# Designing a minibinder against Pandoraea thioredoxin

The target is thioredoxin from Pandoraea, possibly a single domain of the protein.

Target sequence: MNNVTAIQNHKHFEACLSEFSTLQVAYFYTPWSKSCQLFAQEFVNVTNKFADSVQFLKIDIERCEDTARAHRICCTPTFVFYVQNQKVAEFSEPNGEALTELIELHKSG

Starting binder: VKSAALERVEREPWDLDKRIRRLLYQTNDLDELAEYLKENGISEAEREEAVRIKREYLEERRKQ

This is the structural model for those sequences.
């Protein structure tokens, strides 16, 4: 069990954003996407590295279409960065090193 | 009845056939996307449209 919260619906997503004031990373994915499947281990490594300082949310874009539409998601994986319920960055590359660098940038402020 | 001037990015990806839309989600690499579409039997015309929509989406995101 990792530190990633599986979003059940759009209301759940909004509630999670409201509860946390430090960096949150919303991971938009599909379980059948080749890119997401190949990236899966790298993502686990990233979430483990930041488990005590970053809240990770995962959003299945087909189960949570309203949330995905609100973010205009057109590819997976897509990562949207939130601080204090405000979007501060977006990153759509299956690249763990780049994701780590963006997390380090935004978690320190 | 239908307007050709509607917003491209927010509506066009969701207007695509679900089978094509799911392939769009797999990659941001346009060459890889074209290969996935071809492997899945998508016609040349539909592949060209899907790649155009993806390219425009990526271009819009770069400007942000």
């Amino acid at each position: 069990m990792n530190n990633v919260t599986a979003i059940q619906n759009h209301k759940h997503f909004e509630a999670c954003l409201s509860e946390f004031s430090t960096l949150q990373v919303a991971y938009f994915y599909t379980p059948w996407s080749k890119s997401c499947q190949l990236f899966a281990q790298e993502f686990v490594n990233v979430t483990n590295k930041f488990a005590d300082s970053v809240q990770f949310l995962k959003i299945d874009i087909e189960r949570c279409e309203d949330t995905a539409r609100a973010h205009r998601i057109c590819c997976t994986p897509t990562f949207v960065f939130y601080v204090q319920n405000q979007k501060v960055a977006e990153f759509s590359e299956p690249n763990g090193e780049a994701l780590t660098e963006l997390i380090e940038l935004h978690k320190s402020g | 009845v239908k307007s050709a001037a509607l917003e491209r990015v927010e509506r066009e990806p969701w207007d695509l056939d679900k089978r094509i839309r799911r392939l769009l989600y797999q990659t941001n690499d346009l060459d890889e996307l074209a290969e996935y579409l071809k492997e899945n039997g998508i016609s040349e015309a539909e592949r060209e449209e899907a790649v155009r929509i993806k390219r425009e989406y990526l271009e819009e995101r770069r400007k942000q």

All structures and all shifts in binding described here are computed predictions, and none has been checked by measurement.

## Round 1: W14E + L24Y + Y25S

The calculation disfavors W14E + L24Y + Y25S relative to the starting design. The swaps remove aromatic rings from binder helices 1 and 2 and add another on helix 2. Neither design can be placed reliably on the target, so contacts cannot explain the difference. The starting design remains the incumbent, the best so far.

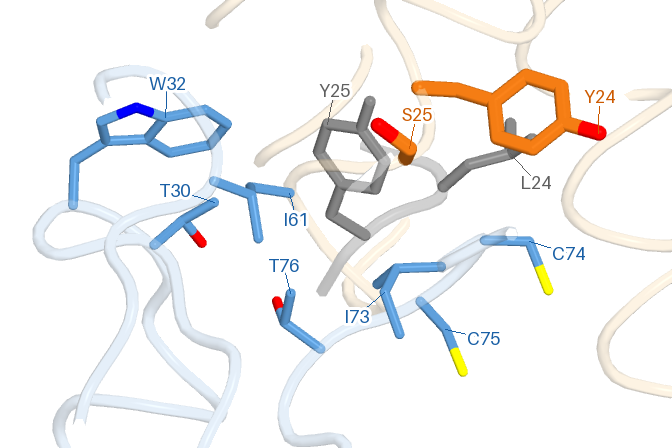
Y25S and L24Y near target W32, I61 and I73 to T76, with old side chains gray, new ones orange and target residues blue. Dashes in these pictures mark polar contacts in a single prediction; the description keeps to bonds found in a majority of the models.

## Round 2: P13M + D15A

P13M + D15A is strongly favored and becomes the incumbent. The binder now has a well-defined position, with its M13 against target C74, while its A15 makes no lasting contact. Both swaps lie in helix 1. Methionine supplies a flexible nonpolar side chain, and alanine suits a helix better than aspartate, so either could contribute.

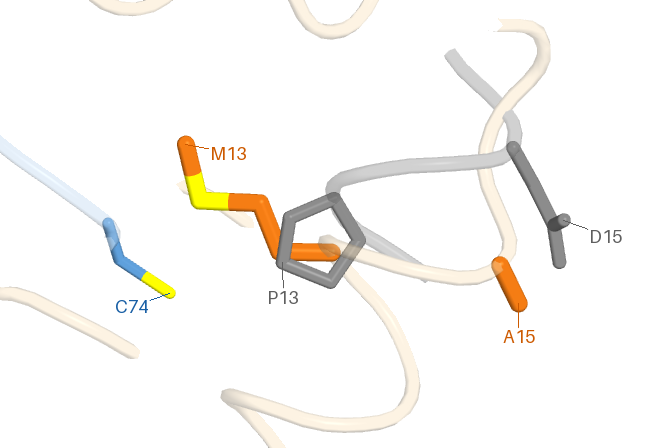
P13M and D15A, shown with target C74.

## Round 3: W14Q + Y57D

With W14Q + Y57D, the design is heavily disfavored. In the incumbent, binder W14 lies against target A68, R69 and R72 and hydrogen-bonds to the backbone of target I73. Binder Y57, on helix 4, covers target C74 and C75. With smaller polar groups replacing both, the model no longer settles on a binding position, plausibly because too much buried surface is lost.

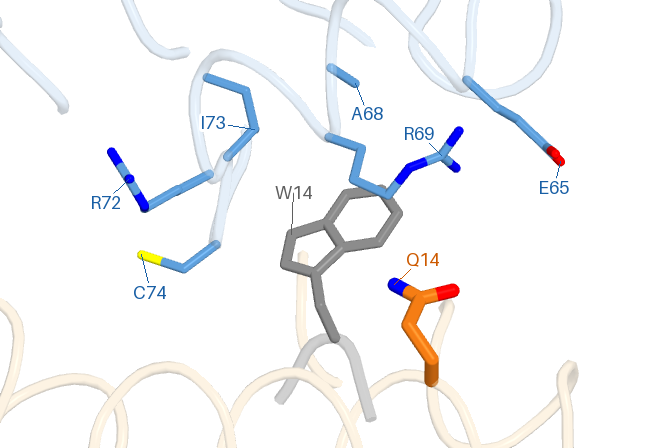
W14Q beside target A68, R69, R72 and I73.

## Round 4: W14F + N28D

The calculation also comes down heavily against W14F + N28D. Again no dependable complex emerges. Phenylalanine keeps an aromatic ring at binder position 14, but it is smaller and lacks tryptophan's NH donor. Meanwhile N28D puts a charge on a loop residue that only grazed target C75. The two effects cannot be separated.

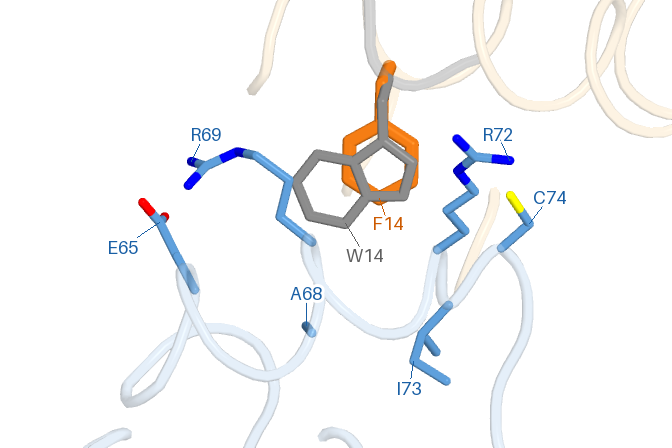
W14F beside target A68, R69, R72 and I73.

## Round 5: Q26R + L58F

Q26R + L58F is favored, and both swaps carry forward. On binder helix 2, Q26 only brushed target W32, S33 and K34. R26 rests against W32 and K34 and hydrogen-bonds to the backbone of each, using its own backbone for K34. On helix 4, F58 reaches target C75, where leucine had no stable contact.

Elsewhere, binder R22 and Y36 engage target W32, and binder N28 bonds to the backbone of target T76, although binder Y25 loses some packing. The larger side chains seem to extend the interface.

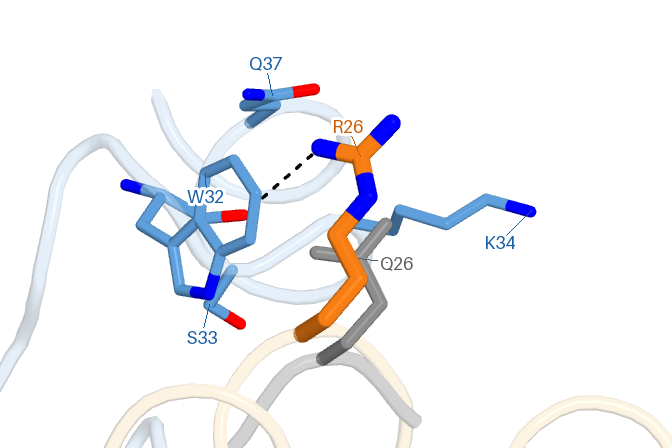
Q26R beside target W32, S33 and K34.

## Round 6: R11W + R26D

The calculation is indifferent to R11W + R26D, so the incumbent stays. On binder helix 1, W11 removes a positive charge near target R72 and lies against target R69 and R72, while binder E7 gains a salt bridge to R72. Binder D26 keeps only the backbone-to-backbone bond with target K34. Gains around R72 may offset losses around target W32.

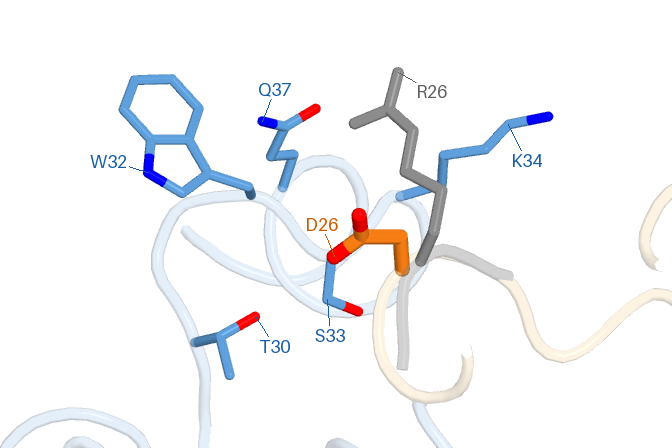
R26D beside target W32, S33 and K34.

## Round 7: W14L

On its own, W14L is disfavored. The binder's tryptophan spans target E65, A68, R69 and R72 and bonds to the I73 backbone. Leucine reaches only target R72 and C74 and cannot make that side-chain bond, and binder E10 and R11 also lose their packing with R72. This single swap suggests that being hydrophobic is not enough here: the broad ring, its NH, or both matter.

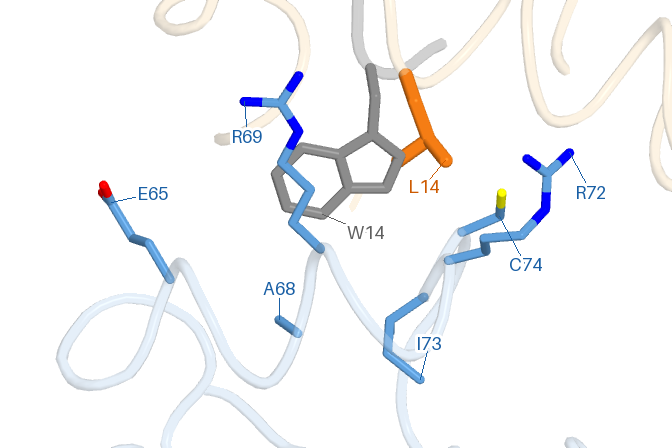
W14L among target E65, A68, R69, R72, I73 and C74.

## Round 8: W14E + L23F

W14E + L23F is disfavored by a wide margin. Binder L23, on helix 2, had only skimmed target W32, and the new design has no reliable placement. Glutamate might seem a good partner for target R69 and R72, but it gives up the ring and sits near target E65. That is a likely cost, though L23F may share the blame.

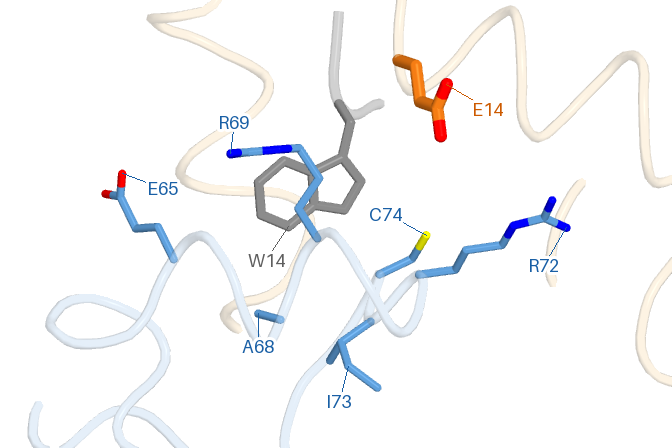
W14E beside target E65, R69 and R72.

## Round 9: Y57W

The calculation disfavors Y57W. Tryptophan on binder helix 4 covers the same target C74 and C75 as tyrosine did. Binder Y25 gains contact with target I73, and binder R11 loses its packing with target R72. The bigger ring finds no new partner, but these contacts do not clearly explain the decline.

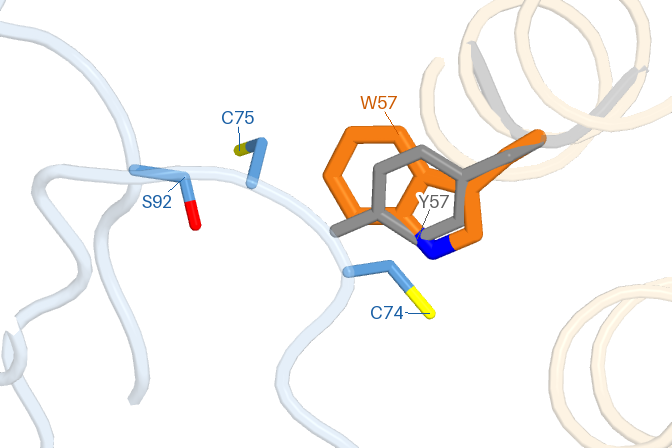
Y57W beside target C74, C75 and S92.

## Round 10: Y25F + N28L + R61E

For Y25F + N28L + R61E, the result is strongly unfavorable. Binder F25 stays against target I61 and C74 but loses C75 and the tyrosine's bond to the I73 backbone. Binder L28 trades a hydrogen bond to the target T76 backbone for contact with C75. On helix 4, E61 hardly reaches target S92, to which arginine was bonded.

New salt bridges from binder E7 and E10 to target R72 do not rescue the design. Each swap removes a hydrogen bond, and none can be singled out.

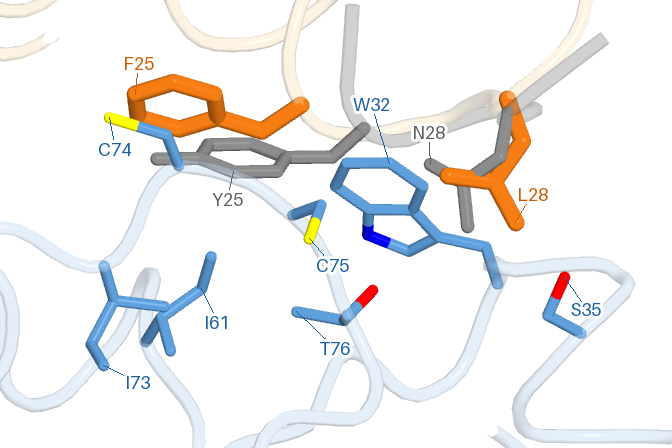
Y25F and N28L near target I61, I73, C74, C75 and T76.

## Round 11: Y36V

Y36V is neither favored nor disfavored, and is not kept. Valine on binder helix 3 loses the tyrosine's contact with target W32, while binder E32 comes to rest against target K34. The ring at position 36 appears dispensable, or its loss is easily compensated.

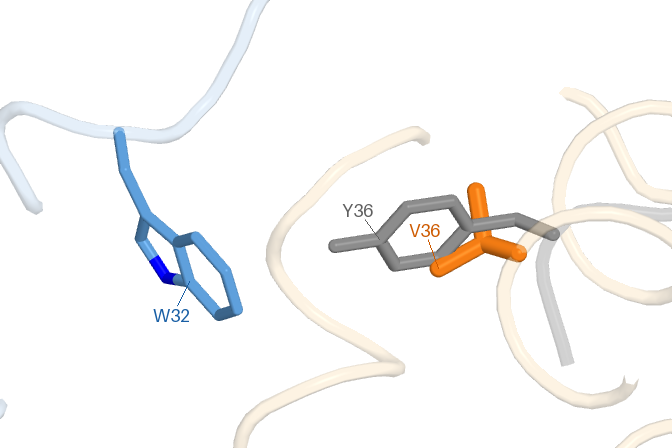
Y36V beside target W32.

## Round 12: M13F

The calculation favors M13F, making it the new incumbent. Both side chains lie against target C74, but a rigid, flat ring may cover it better than a flexible chain. Binder Y25 also regains contact with target I73 and T76, while binder R11 eases away from target R72. Because the swap stands alone, the improvement belongs to position 13.

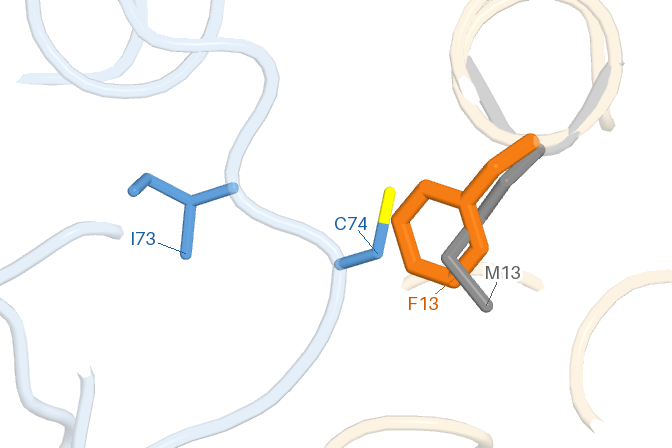
M13F beside target I73 and C74.

## Round 13: R22E + N28L

R22E + N28L is sharply disfavored. On binder helix 2, R22 lay against target W32 and formed a salt bridge with target E62. Glutamate instead puts like charges together. Binder L28 touches target S35 but cannot bond to the T76 backbone. Binder R26 takes over the bridge to E62, losing its bond to W32 and its packing with target K34. Charge reversal and the missing loop bond are both plausible costs.

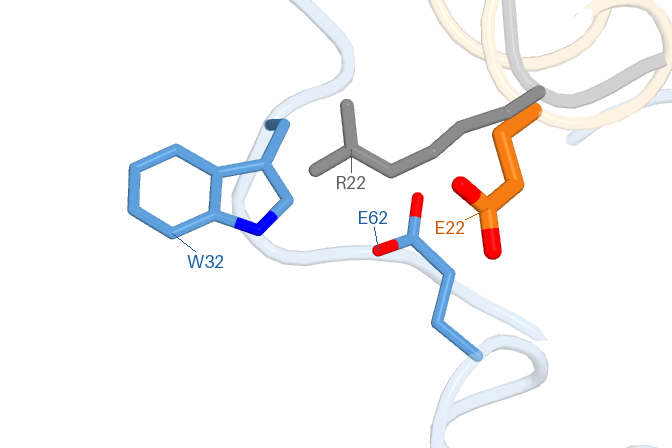
R22E beside target W32 and E62.

## Round 14: D17S + Y25F + Y36F

D17S + Y25F + Y36F is favored by the calculation, and all three swaps join the incumbent. Binder loop position 17 has no persistent target contact before or after. Binder F25 gives up the bond to the target I73 backbone but keeps its seat against I61 and I73 to T76. Binder F36 still meets target W32.

No new contact accounts for the gain. The hydroxyl at position 25 is evidently not essential, which points suspicion for round 10 toward N28L and R61E.

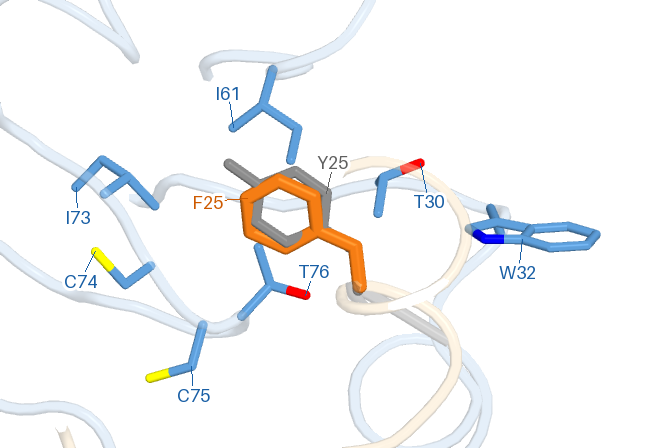
Y25F among target I61, I73, C74, C75 and T76.

## Round 15: R26Q

Reverting with R26Q is disfavored. Binder Q26 keeps contact with target W32 and the backbone-to-backbone bond with target K34, but loses the bond to the W32 backbone and the packing with K34. Binder R22 and F36 also loosen from W32, despite added packing elsewhere. Arginine's reach probably helps organize this patch, although round 6 suggests its loss can be offset.

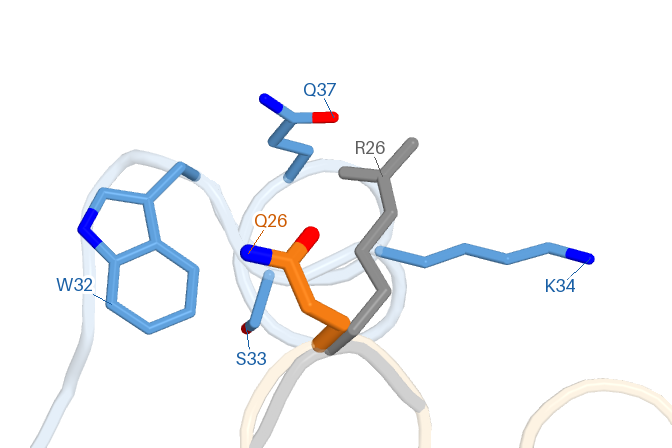
R26Q beside target W32, S33 and K34.

## Round 16: K2Y + W14H + R61L

The calculation strongly disfavors K2Y + W14H + R61L. Binder Y2, in the opening loop, removes a like-charge approach to target K87 but gains no contact. Binder H14 preserves the bond to the target I73 backbone, yet its smaller ring lies against only R72. Binder L61 loses the salt bridge to target E90 and the hydrogen bond to S92. Losses at positions 14 and 61 probably outweigh any relief at position 2.

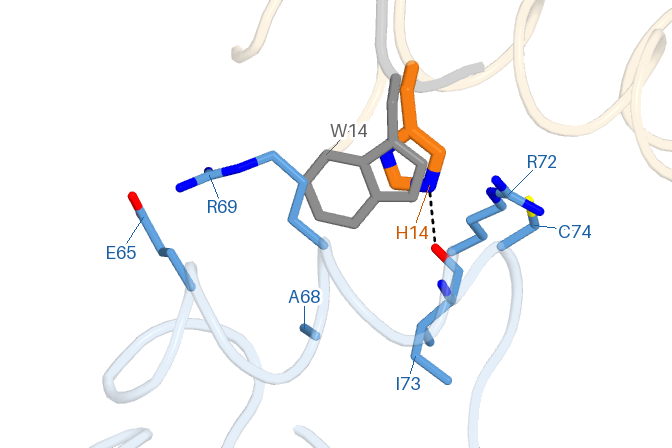
W14H beside target E65, A68, R69, R72 and I73.

## Round 17: F13Y + T27K

F13Y + T27K is disfavored. Binder Y13 stays against target C74 and adds a hydrogen bond to its backbone, while loop position 27 has only glancing contact with target K34 either way. Binder R22 and R26 lose their bonds to target W32, though new contacts form at target E62, E65 and T76. The binder may have shifted, perhaps through the added hydroxyl or repulsion between the lysines.

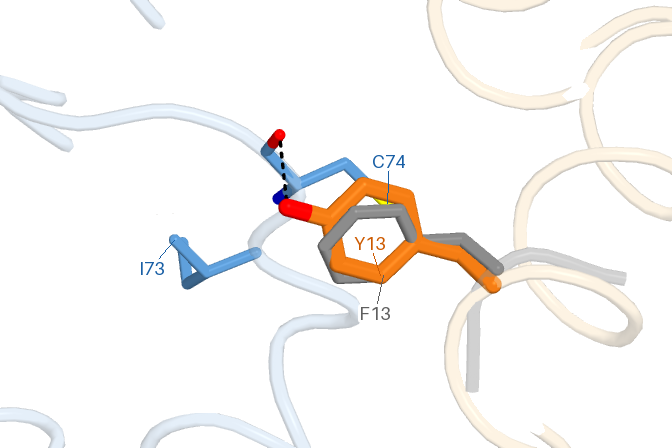
F13Y beside target I73 and C74.

## Round 18: W14Y + N28Y + K54W

W14Y + N28Y + K54W is disfavored by a large margin. Binder Y14 bonds to the backbones of target A68 and I73 but no longer covers E65. Binder Y28 leans on target K34 and S35, giving up the T76 bond. On helix 4, W54 bonds to the backbone of target C74, which lysine scarcely reached. Binder R22 and R26 again lose bonds to target W32, so the new hydrogen bonds may come at the expense of overall fit.

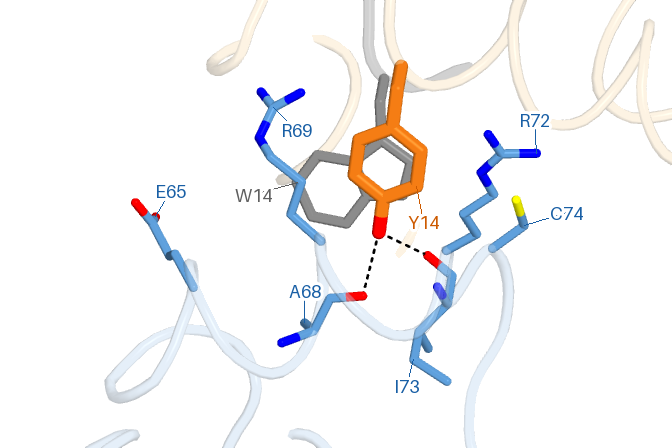
W14Y beside target A68, R69, R72 and I73.

## What this target wants from a binder

The best design is the incumbent from round 14. It carries P13F, D15A, D17S, Y25F, Q26R, Y36F and L58F, and the calculation favors it strongly over the start, with a confidently predicted interface.

Final binder: VKSAALERVEREFWALSKRIRRLLFRTNDLDELAEFLKENGISEAEREEAVRIKREYFEERRKQ

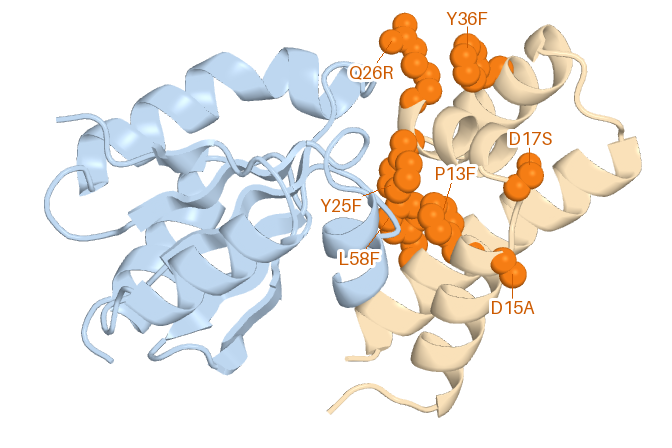
The final complex, with the target pale blue, the binder pale orange and side chains that differ from the start as orange spheres.

The predictions favor aromatic side chains around the target's I73 to T76 stretch, supplied by binder F13, F25, Y57 and F58. Phenylalanine beats methionine at position 13, and tyrosine beats tryptophan at 57. Next to this cluster, they favor tryptophan at binder position 14, covering target E65, A68, R69 and R72 while bonding to the I73 backbone. Every design replacing it fared worse, although only leucine was tried alone.

Around these rings, the predictions favor long, positive binder side chains: R22 for target W32 and E62, R26 for W32 and K34, and R61 for E90 and S92. Binder K18 and R21 also pair with target E65, but were never varied. In the loop, the predictions favor keeping binder N28 for its bond to the T76 backbone. The evidence for positions 22, 28 and 61 comes only from combined swaps. Position 36 appears more tolerant.

The predictions argue against shrinking W14, removing the positive charge at 22 or 61, or putting an acidic or bulky residue at 28. They also caution against adding a larger ring or an extra hydrogen bond when it disturbs the contacts already in place.